The target is the preprotein translocase subunit SecB from Thermoanaerobacteraceae, a member of a chaperone family known for holding unfolded proteins ready for export. The binder is a nanobody of 118 residues, numbered sequentially along its chain rather than by an antibody scheme.

Target sequence: MEDNYKEMIKNIELVNIYLSKLNCIRTSDHKKLLQGINVNFNHNFELGELRGDNFDCKASFNVKGVKEDIEILEINAEFIATYHLENASNIDKELIDKFVKINLPLNVWPYGRELISSMTVRMGLPPLILSTYKIV

Starting nanobody: QVQLQESGGGLVQAGGSLRLSCAASAANFEDYAMGWYRQAPGKERAAAAAAMTDGTIYAADSVKGRFTISRDNAKNTVYLQMNSLKPEDTAVYYCAAAKGSDIWNFYWGQGTQVTVSS

Predicted starting complex, target first:
């Protein structure tokens, strides 16, 4: 596993990352935006389409701001990361699953962090800085 | 808690410059993202510029090239240099500070009036 994974990683190249979906909503009630807001953050990383020597991964980021048990803000974003891998047809499923869990987040997390902070500012709020990604 | 005090507002002619200052009473000021927001009469408060903790800068399209945010962590102060002022820049300007991701804490100053005459 470890040696085969390292060999696979040496041959994978990130070709592109792009934003495929974005939805941002906030309350018009300015009084709810004057104080701190509780944040529920969720993410999902999954394998997408295989196309010859390329494969896609999906990275979804969901932020919900909550005040007094009422959702007052939501940001939903989806990125597509496209990877190139020679001999992709020979890839063990176990290795690809490990890549999606371990390496994919390392590549896409900075994109989610930047988007969330820039969107909260554009939505008239102080910036929300997403925590670092943790593998536990 | 964080308290924020703005200063440097006033009356200025179009084309002029002002520099706003915001003094923060905060432990670990460098951990806060800082921003300047403005509210014109009858409008919602909107971001003018923000400085993230990692050094990233945001500026609204309406002020790009004219407004510059900067911070001095040694003095617990954030600045907004406003050049080439236009009458549409007339607003109350608010300083904001933010910290946290699970509990998103943020604080506002009381505001300083900027009036740009034609």

The site on the target combines a loop and strand running from L34 to F41, a helix carrying S117 to R122, and the loop that follows it, from G124 to S131. The nanobody meets this largely nonpolar surface with its framework and its three complementarity-determining loops, CDR1 to CDR3. All structures and outcomes here come from computational prediction, and real binding may differ.

## Variant 1: D102F

D102F likely leaves the binder neither tighter nor looser than the starting design. In CDR3, D102 forms a hydrogen bond from its backbone to that of target V39. F102 loses this bond and only grazes V39, while the binder's neighboring S101 lets go of target L130 and S131. The contacts do not explain why these losses cost so little. The starting nanobody remains the working design.

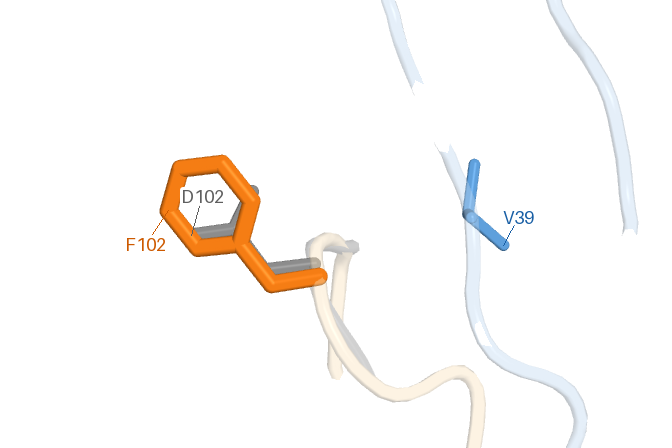
D102F beside target V39, with the old side chain in gray, the new one in orange and the target in blue. These views use one predicted model apiece and draw its polar contacts as dashes; the text goes by what most predictions agree on, which may be fewer bonds.

## Variant 2: N105V

With N105V in the binder, predicted affinity for the target rises. This CDR3 position only brushes target G36, both as asparagine and as valine, so no new contact accounts for the gain. Valine favors an extended backbone and may steady the flanking binder residues W104 and F106, which both lie against the target, but that is an inference. N105V enters the working design.

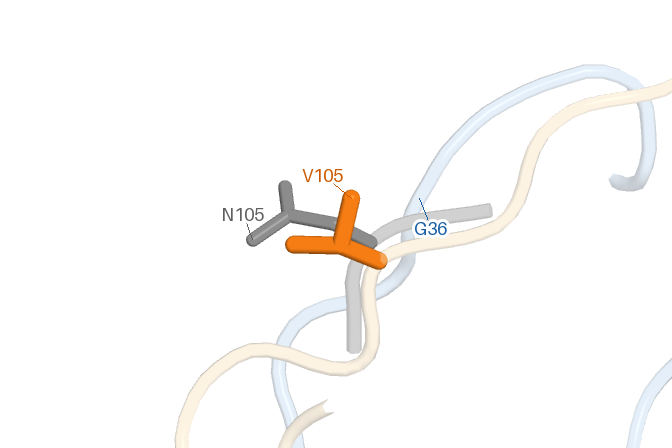
N105V beside target G36.

## Variant 3: S101F

Introducing S101F raises the binder's predicted affinity. In the working design, this CDR3 serine makes only glancing contact with target V39 and the stretch from L128 to S131. Phenylalanine settles against V39, F41, L128, I129 and L130, spanning the strand and the loop. Covering these hydrophobic residues with a large nonpolar ring probably outweighs the contact that binder W104 loses with target P126. S101F is carried forward.

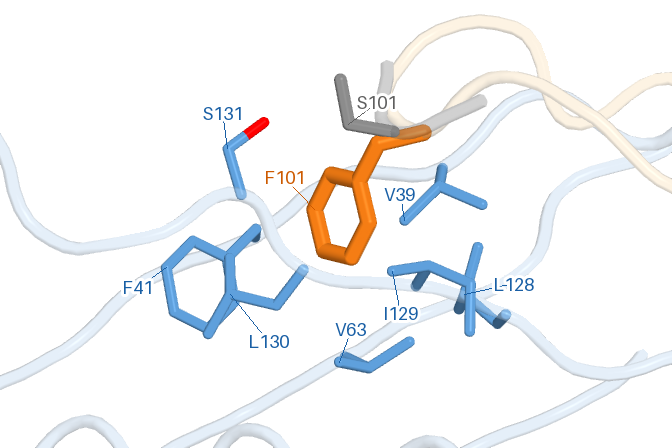
S101F with target V39, F41 and L128 to S131.

## Variant 4: M52Y

M52Y is a probable impairment of binding. In CDR2, M52 rests against target S117 and P127, whereas tyrosine keeps only P127. Elsewhere, binder A50, Y58 and A96 lose their contacts with target V121, R122 and P126, respectively. These scattered losses suggest that a rigid ring fits less easily than flexible methionine and shifts the surrounding interface. The working design keeps M52.

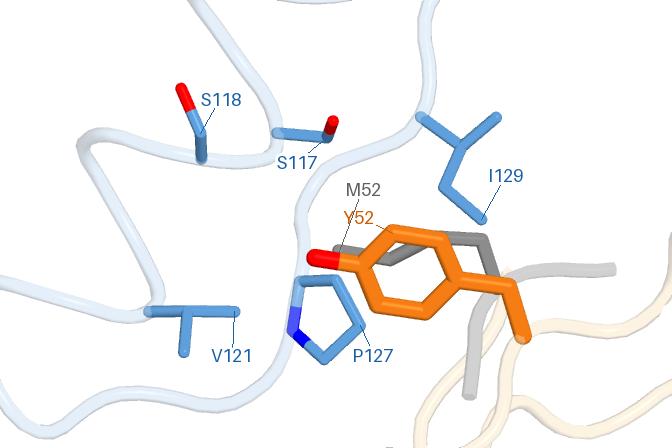
M52Y with target S117, S118, V121, P127 and I129.

## Variant 5: M34V+A98S

With M34V+A98S, the binder is expected to outperform the working design. In CDR1, M34 has no steady target contact, and valine only just reaches target P127. In CDR3, serine preserves the contact of A98 with target P126 and adds a hydrogen bond to the backbone of P127.

A small hydroxyl group can reach a backbone partner while adding little bulk, which makes the new bond a plausible source of the gain. Neither edit is tested alone, however, so the credit belongs to the pair. Both join N105V and S101F in the working design.

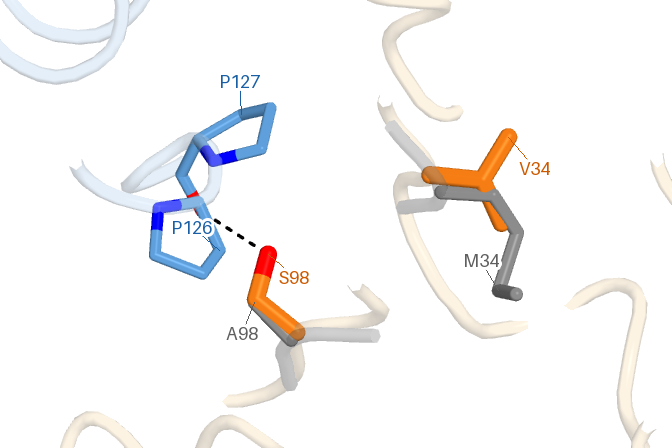
M34V+A98S with target P126 and P127.

## Variant 6: M52Y+K99E

M52Y+K99E likely makes a much looser binder than the working design. M52 now contacts target S117, P127 and I129, and tyrosine retains these while adding V121. Position 99 in CDR3 makes no steady target contact as either lysine or glutamate.

Binder F106 gains a backbone hydrogen bond with target Q35 and a contact with L125. Against this, binder A96 leaves target P126, and binder W104 loses both its contact with target L73 and its hydrogen bond to the P127 backbone. These losses may matter more than the gains, although this variant cannot separate the effect of the ring from that of the charge reversal. Neither edit is kept.

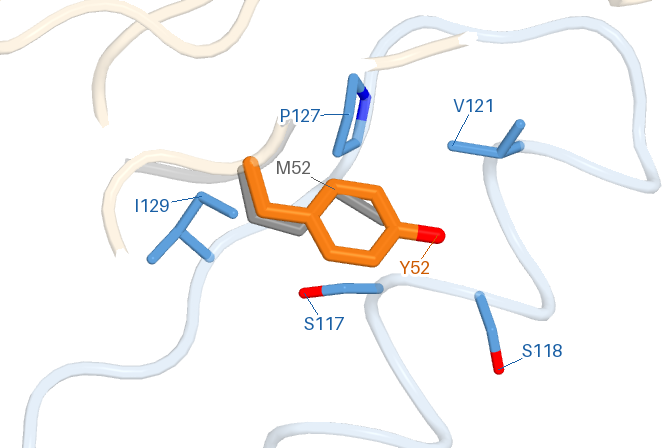
The M52Y edit of this pair, with target S117, S118, V121, P127 and I129.

## Variant 7: M52Y

When M52Y alone goes into the current working design, predicted affinity falls sharply. Tyrosine holds on to target P127 and picks up V121, but gives up S117 and I129. Binder A96 again separates from target P126, as it does in every variant containing Y52, which suggests that the ring disturbs how the binder sits on this loop. The tyrosine is thus sufficient for a large predicted loss without K99E. M52 stays.

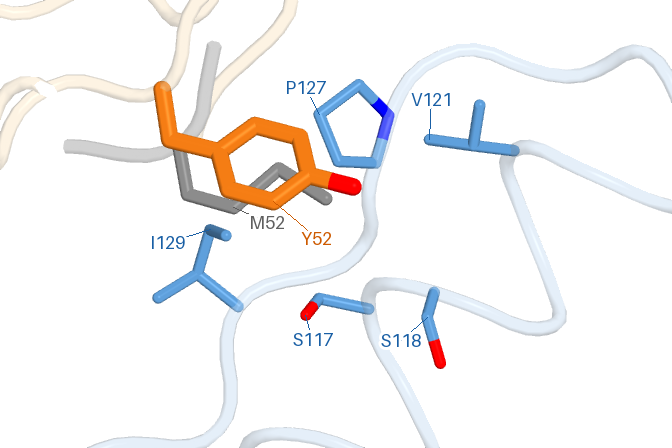
M52Y on its own, with target S117, S118, V121, P127 and I129.

## Variant 8: F101Y

Introducing F101Y greatly lowers predicted affinity. Whereas F101 covers target V39, F41, L128, I129 and L130, tyrosine lies against only L130 and S131. Binder M52 also loses target I129. The two rings differ by just a hydroxyl group, but burying that group without a hydrogen-bond partner is costly, and its extra length may be hard to accommodate. Either could keep the ring out of the hydrophobic patch. The working design retains F101.

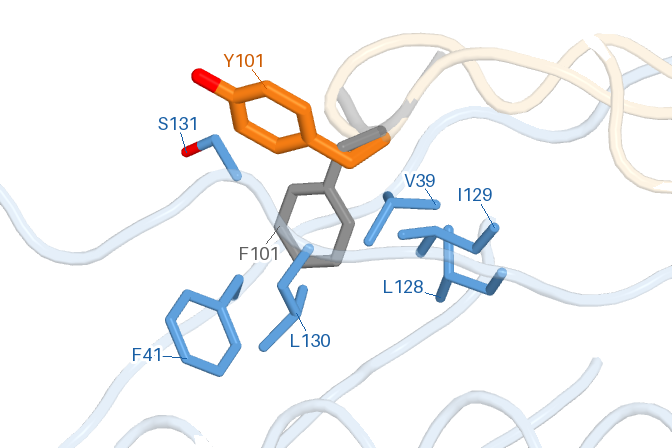
F101Y with target V39, F41 and L128 to S131.

## Variant 9: D102F

In the present working design, D102F is predicted to be a severe impairment. The backbone hydrogen bond to target V39 disappears again, the phenylalanine finds no steady contact, and binder F106 loses target L34.

A side-chain edit can break a backbone bond by changing the shape of a loop. The same edit is roughly neutral in the starting design, so its cost depends on context. Perhaps the bond matters more once F101 also leans on V39, though the designs differ at other positions too. D102 is retained.

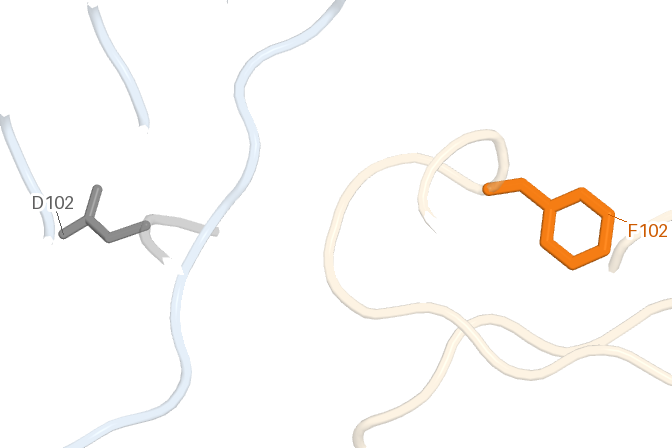
D102F, with the old binder laid onto the new pose and no target residue close enough to be drawn.

## Variant 10: F101L

Set against F101L, the working design is expected to be the better binder. Leucine keeps the contacts with target L128 and L130 but loses V39, F41 and I129. It is hydrophobic like phenylalanine, yet shorter and branched, and it apparently cannot span the gap from loop to strand. Size and shape seem to count here as well as nonpolar character. The edit is dropped.

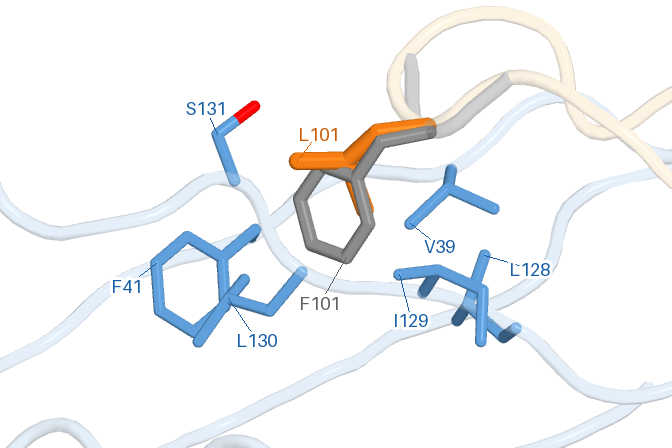
F101L with target V39, F41 and L128 to S131.

## Variant 11: S98Y

S98Y likely makes the binder far looser. S98 sits against target P126 and hydrogen-bonds to the P127 backbone. With tyrosine there, the complex cannot be modelled reliably, so no new contacts can be assigned. A position that accepts alanine and serine this close to the target probably lacks room for an aromatic ring. S98 stays in the working design.

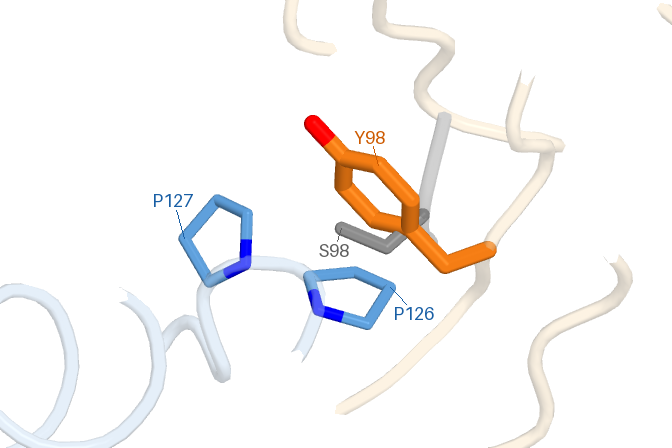
S98Y with target P126 and P127.

## Variant 12: F101S

When F101S returns the original serine to the binder, predicted affinity falls. Serine touches target L130 and hydrogen-bonds to S131, but leaves V39, F41, L128 and I129, and binder M52 loses I129 as well. The polar bond appears not to repay the lost hydrophobic contact, in agreement with the earlier gain from S101F. The penalty is smaller than for tyrosine, perhaps because a small side chain merely leaves the patch empty without needing room elsewhere. F101 is kept.

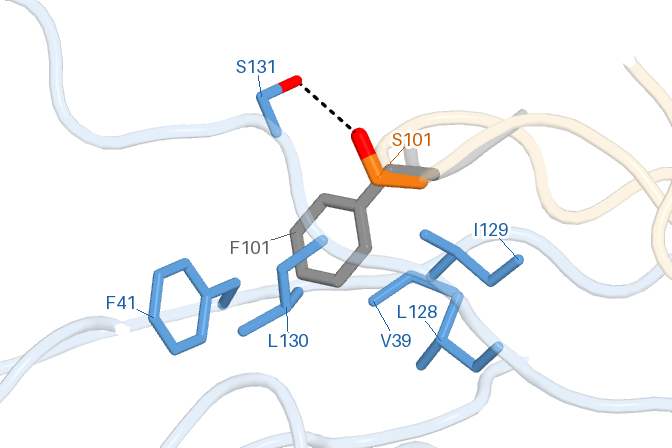
F101S with target V39, F41 and L128 to S131.

## Variant 13: K99E+D102F

Introducing K99E+D102F lowers predicted affinity by a large margin. The binder adopts a different pose, in which position 99, previously without steady contact, hydrogen-bonds to target S131, including its backbone. F102 again loses the bond to target V39 and gains no lasting contact. Since D102F alone causes a large predicted loss in this design, the result says little about K99E, except that its new bonds do not rescue the pair. Both edits are set aside.

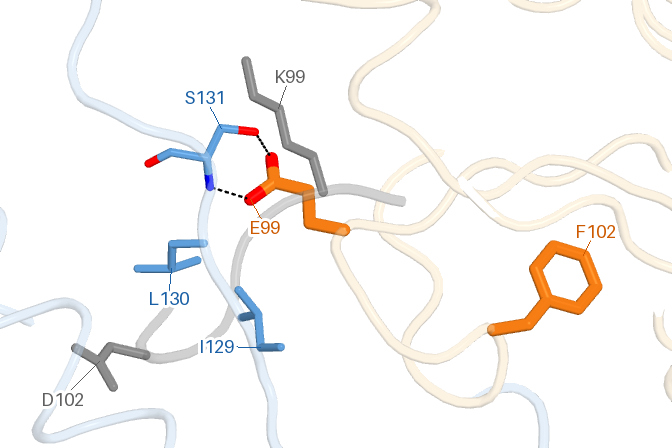
K99E+D102F with target I129, L130 and S131, the old binder laid onto the new pose.

## Variant 14: F106S

F106S is a probable major impairment of binding. In CDR3, F106 lies along target L33, L34, Q35, G36 and I37 and also reaches P126, linking two parts of the site. The serine variant yields no dependable binding pose. A small polar side chain presumably cannot replace the broad nonpolar surface that seats this end of CDR3. The working design keeps F106.

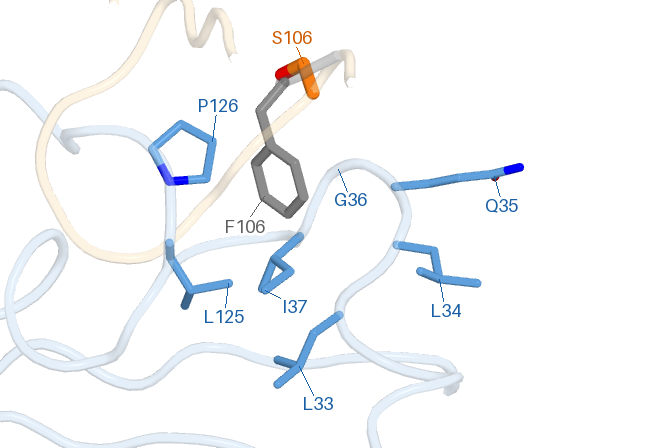
F106S, laid onto the earlier design's pose, with target L33 to I37, L125 and P126.

## Variant 15: A97K+S98T

Compared with A97K+S98T, the working design is expected to be by far the better binder. At the base of CDR3, A97 lightly touches target P126, while S98 contacts P126 and bonds to the P127 backbone. After the edits, the binder's placement is too uncertain to give contacts. Lysine adds length and charge, and threonine adds a methyl group next to the hydroxyl. Either could crowd this region, and their effects cannot be separated. Neither is carried forward.

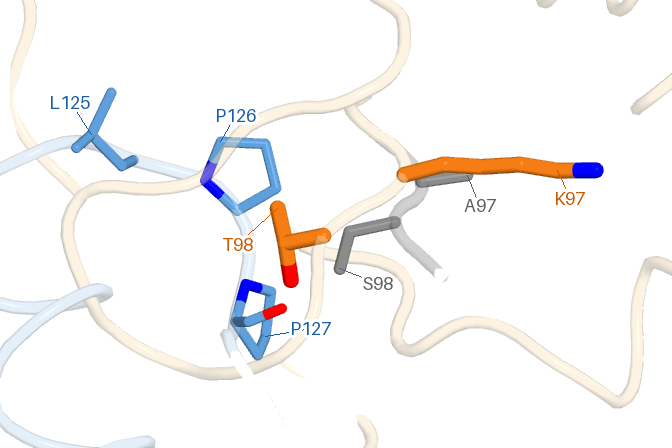
A97K+S98T, laid onto the earlier design's pose, with target L125, P126 and P127.

## What the target asks of a binder

The best design is variant 5, which carries M34V+A98S+S101F+N105V. It is predicted to bind far better than the starting nanobody, with moderate confidence in the modelled interface.

Final nanobody: QVQLQESGGGLVQAGGSLRLSCAASAANFEDYAVGWYRQAPGKERAAAAAAMTDGTIYAADSVKGRFTISRDNAKNTVYLQMNSLKPEDTAVYYCAASKGFDIWVFYWGQGTQVTVSS

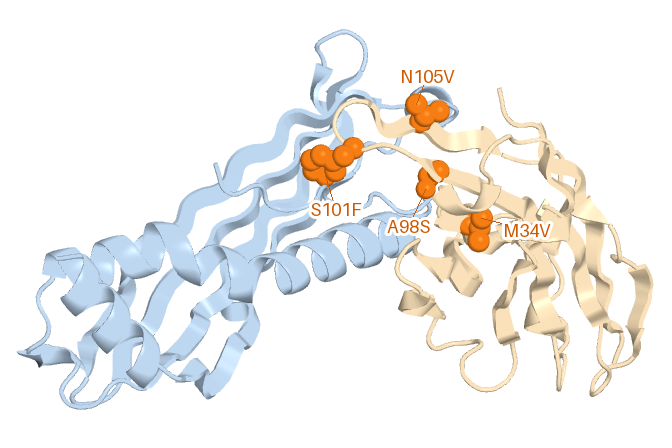
The whole final complex, with the target in pale blue, the binder in pale orange and the side chains that differ from the start as orange spheres.

The predictions favor a CDR3 that covers the target's hydrophobic surface with large nonpolar side chains. Phenylalanine is the best of the residues tried at binder position 101, where it spans target V39, F41 and L128 to L130, and F106 links the L33 to I37 stretch with P126. Between them, binder W104 contacts target I37, V39, L73, T120, L125, P127 and L128, and hydrogen-bonds to the backbones of I37 and P127. It looks central, although no edit tests it.

Around these rings, the predictions favor keeping D102 with its backbone bond to target V39, valine at 105, and flexible methionine at 52. Beside target P126 and P127 they favor small residues, with A96 and A97 retained and S98 introduced together with V34. The remaining contacts are untested. They include binder Y37 on target G124 and L125, binder A47, A50 and Y58 around target V121, and a salt bridge from binder E44 to target R26.

The changes predicted to weaken binding are tyrosine at 52 or 98, a hydroxylated or smaller replacement for F101, serine at 106, the A97K+S98T pair, and phenylalanine at 102 in the improved design. On this target, the predictions reward bulk where it fills an available hydrophobic patch, and tend to penalize it where it disturbs a close fit or a backbone hydrogen bond.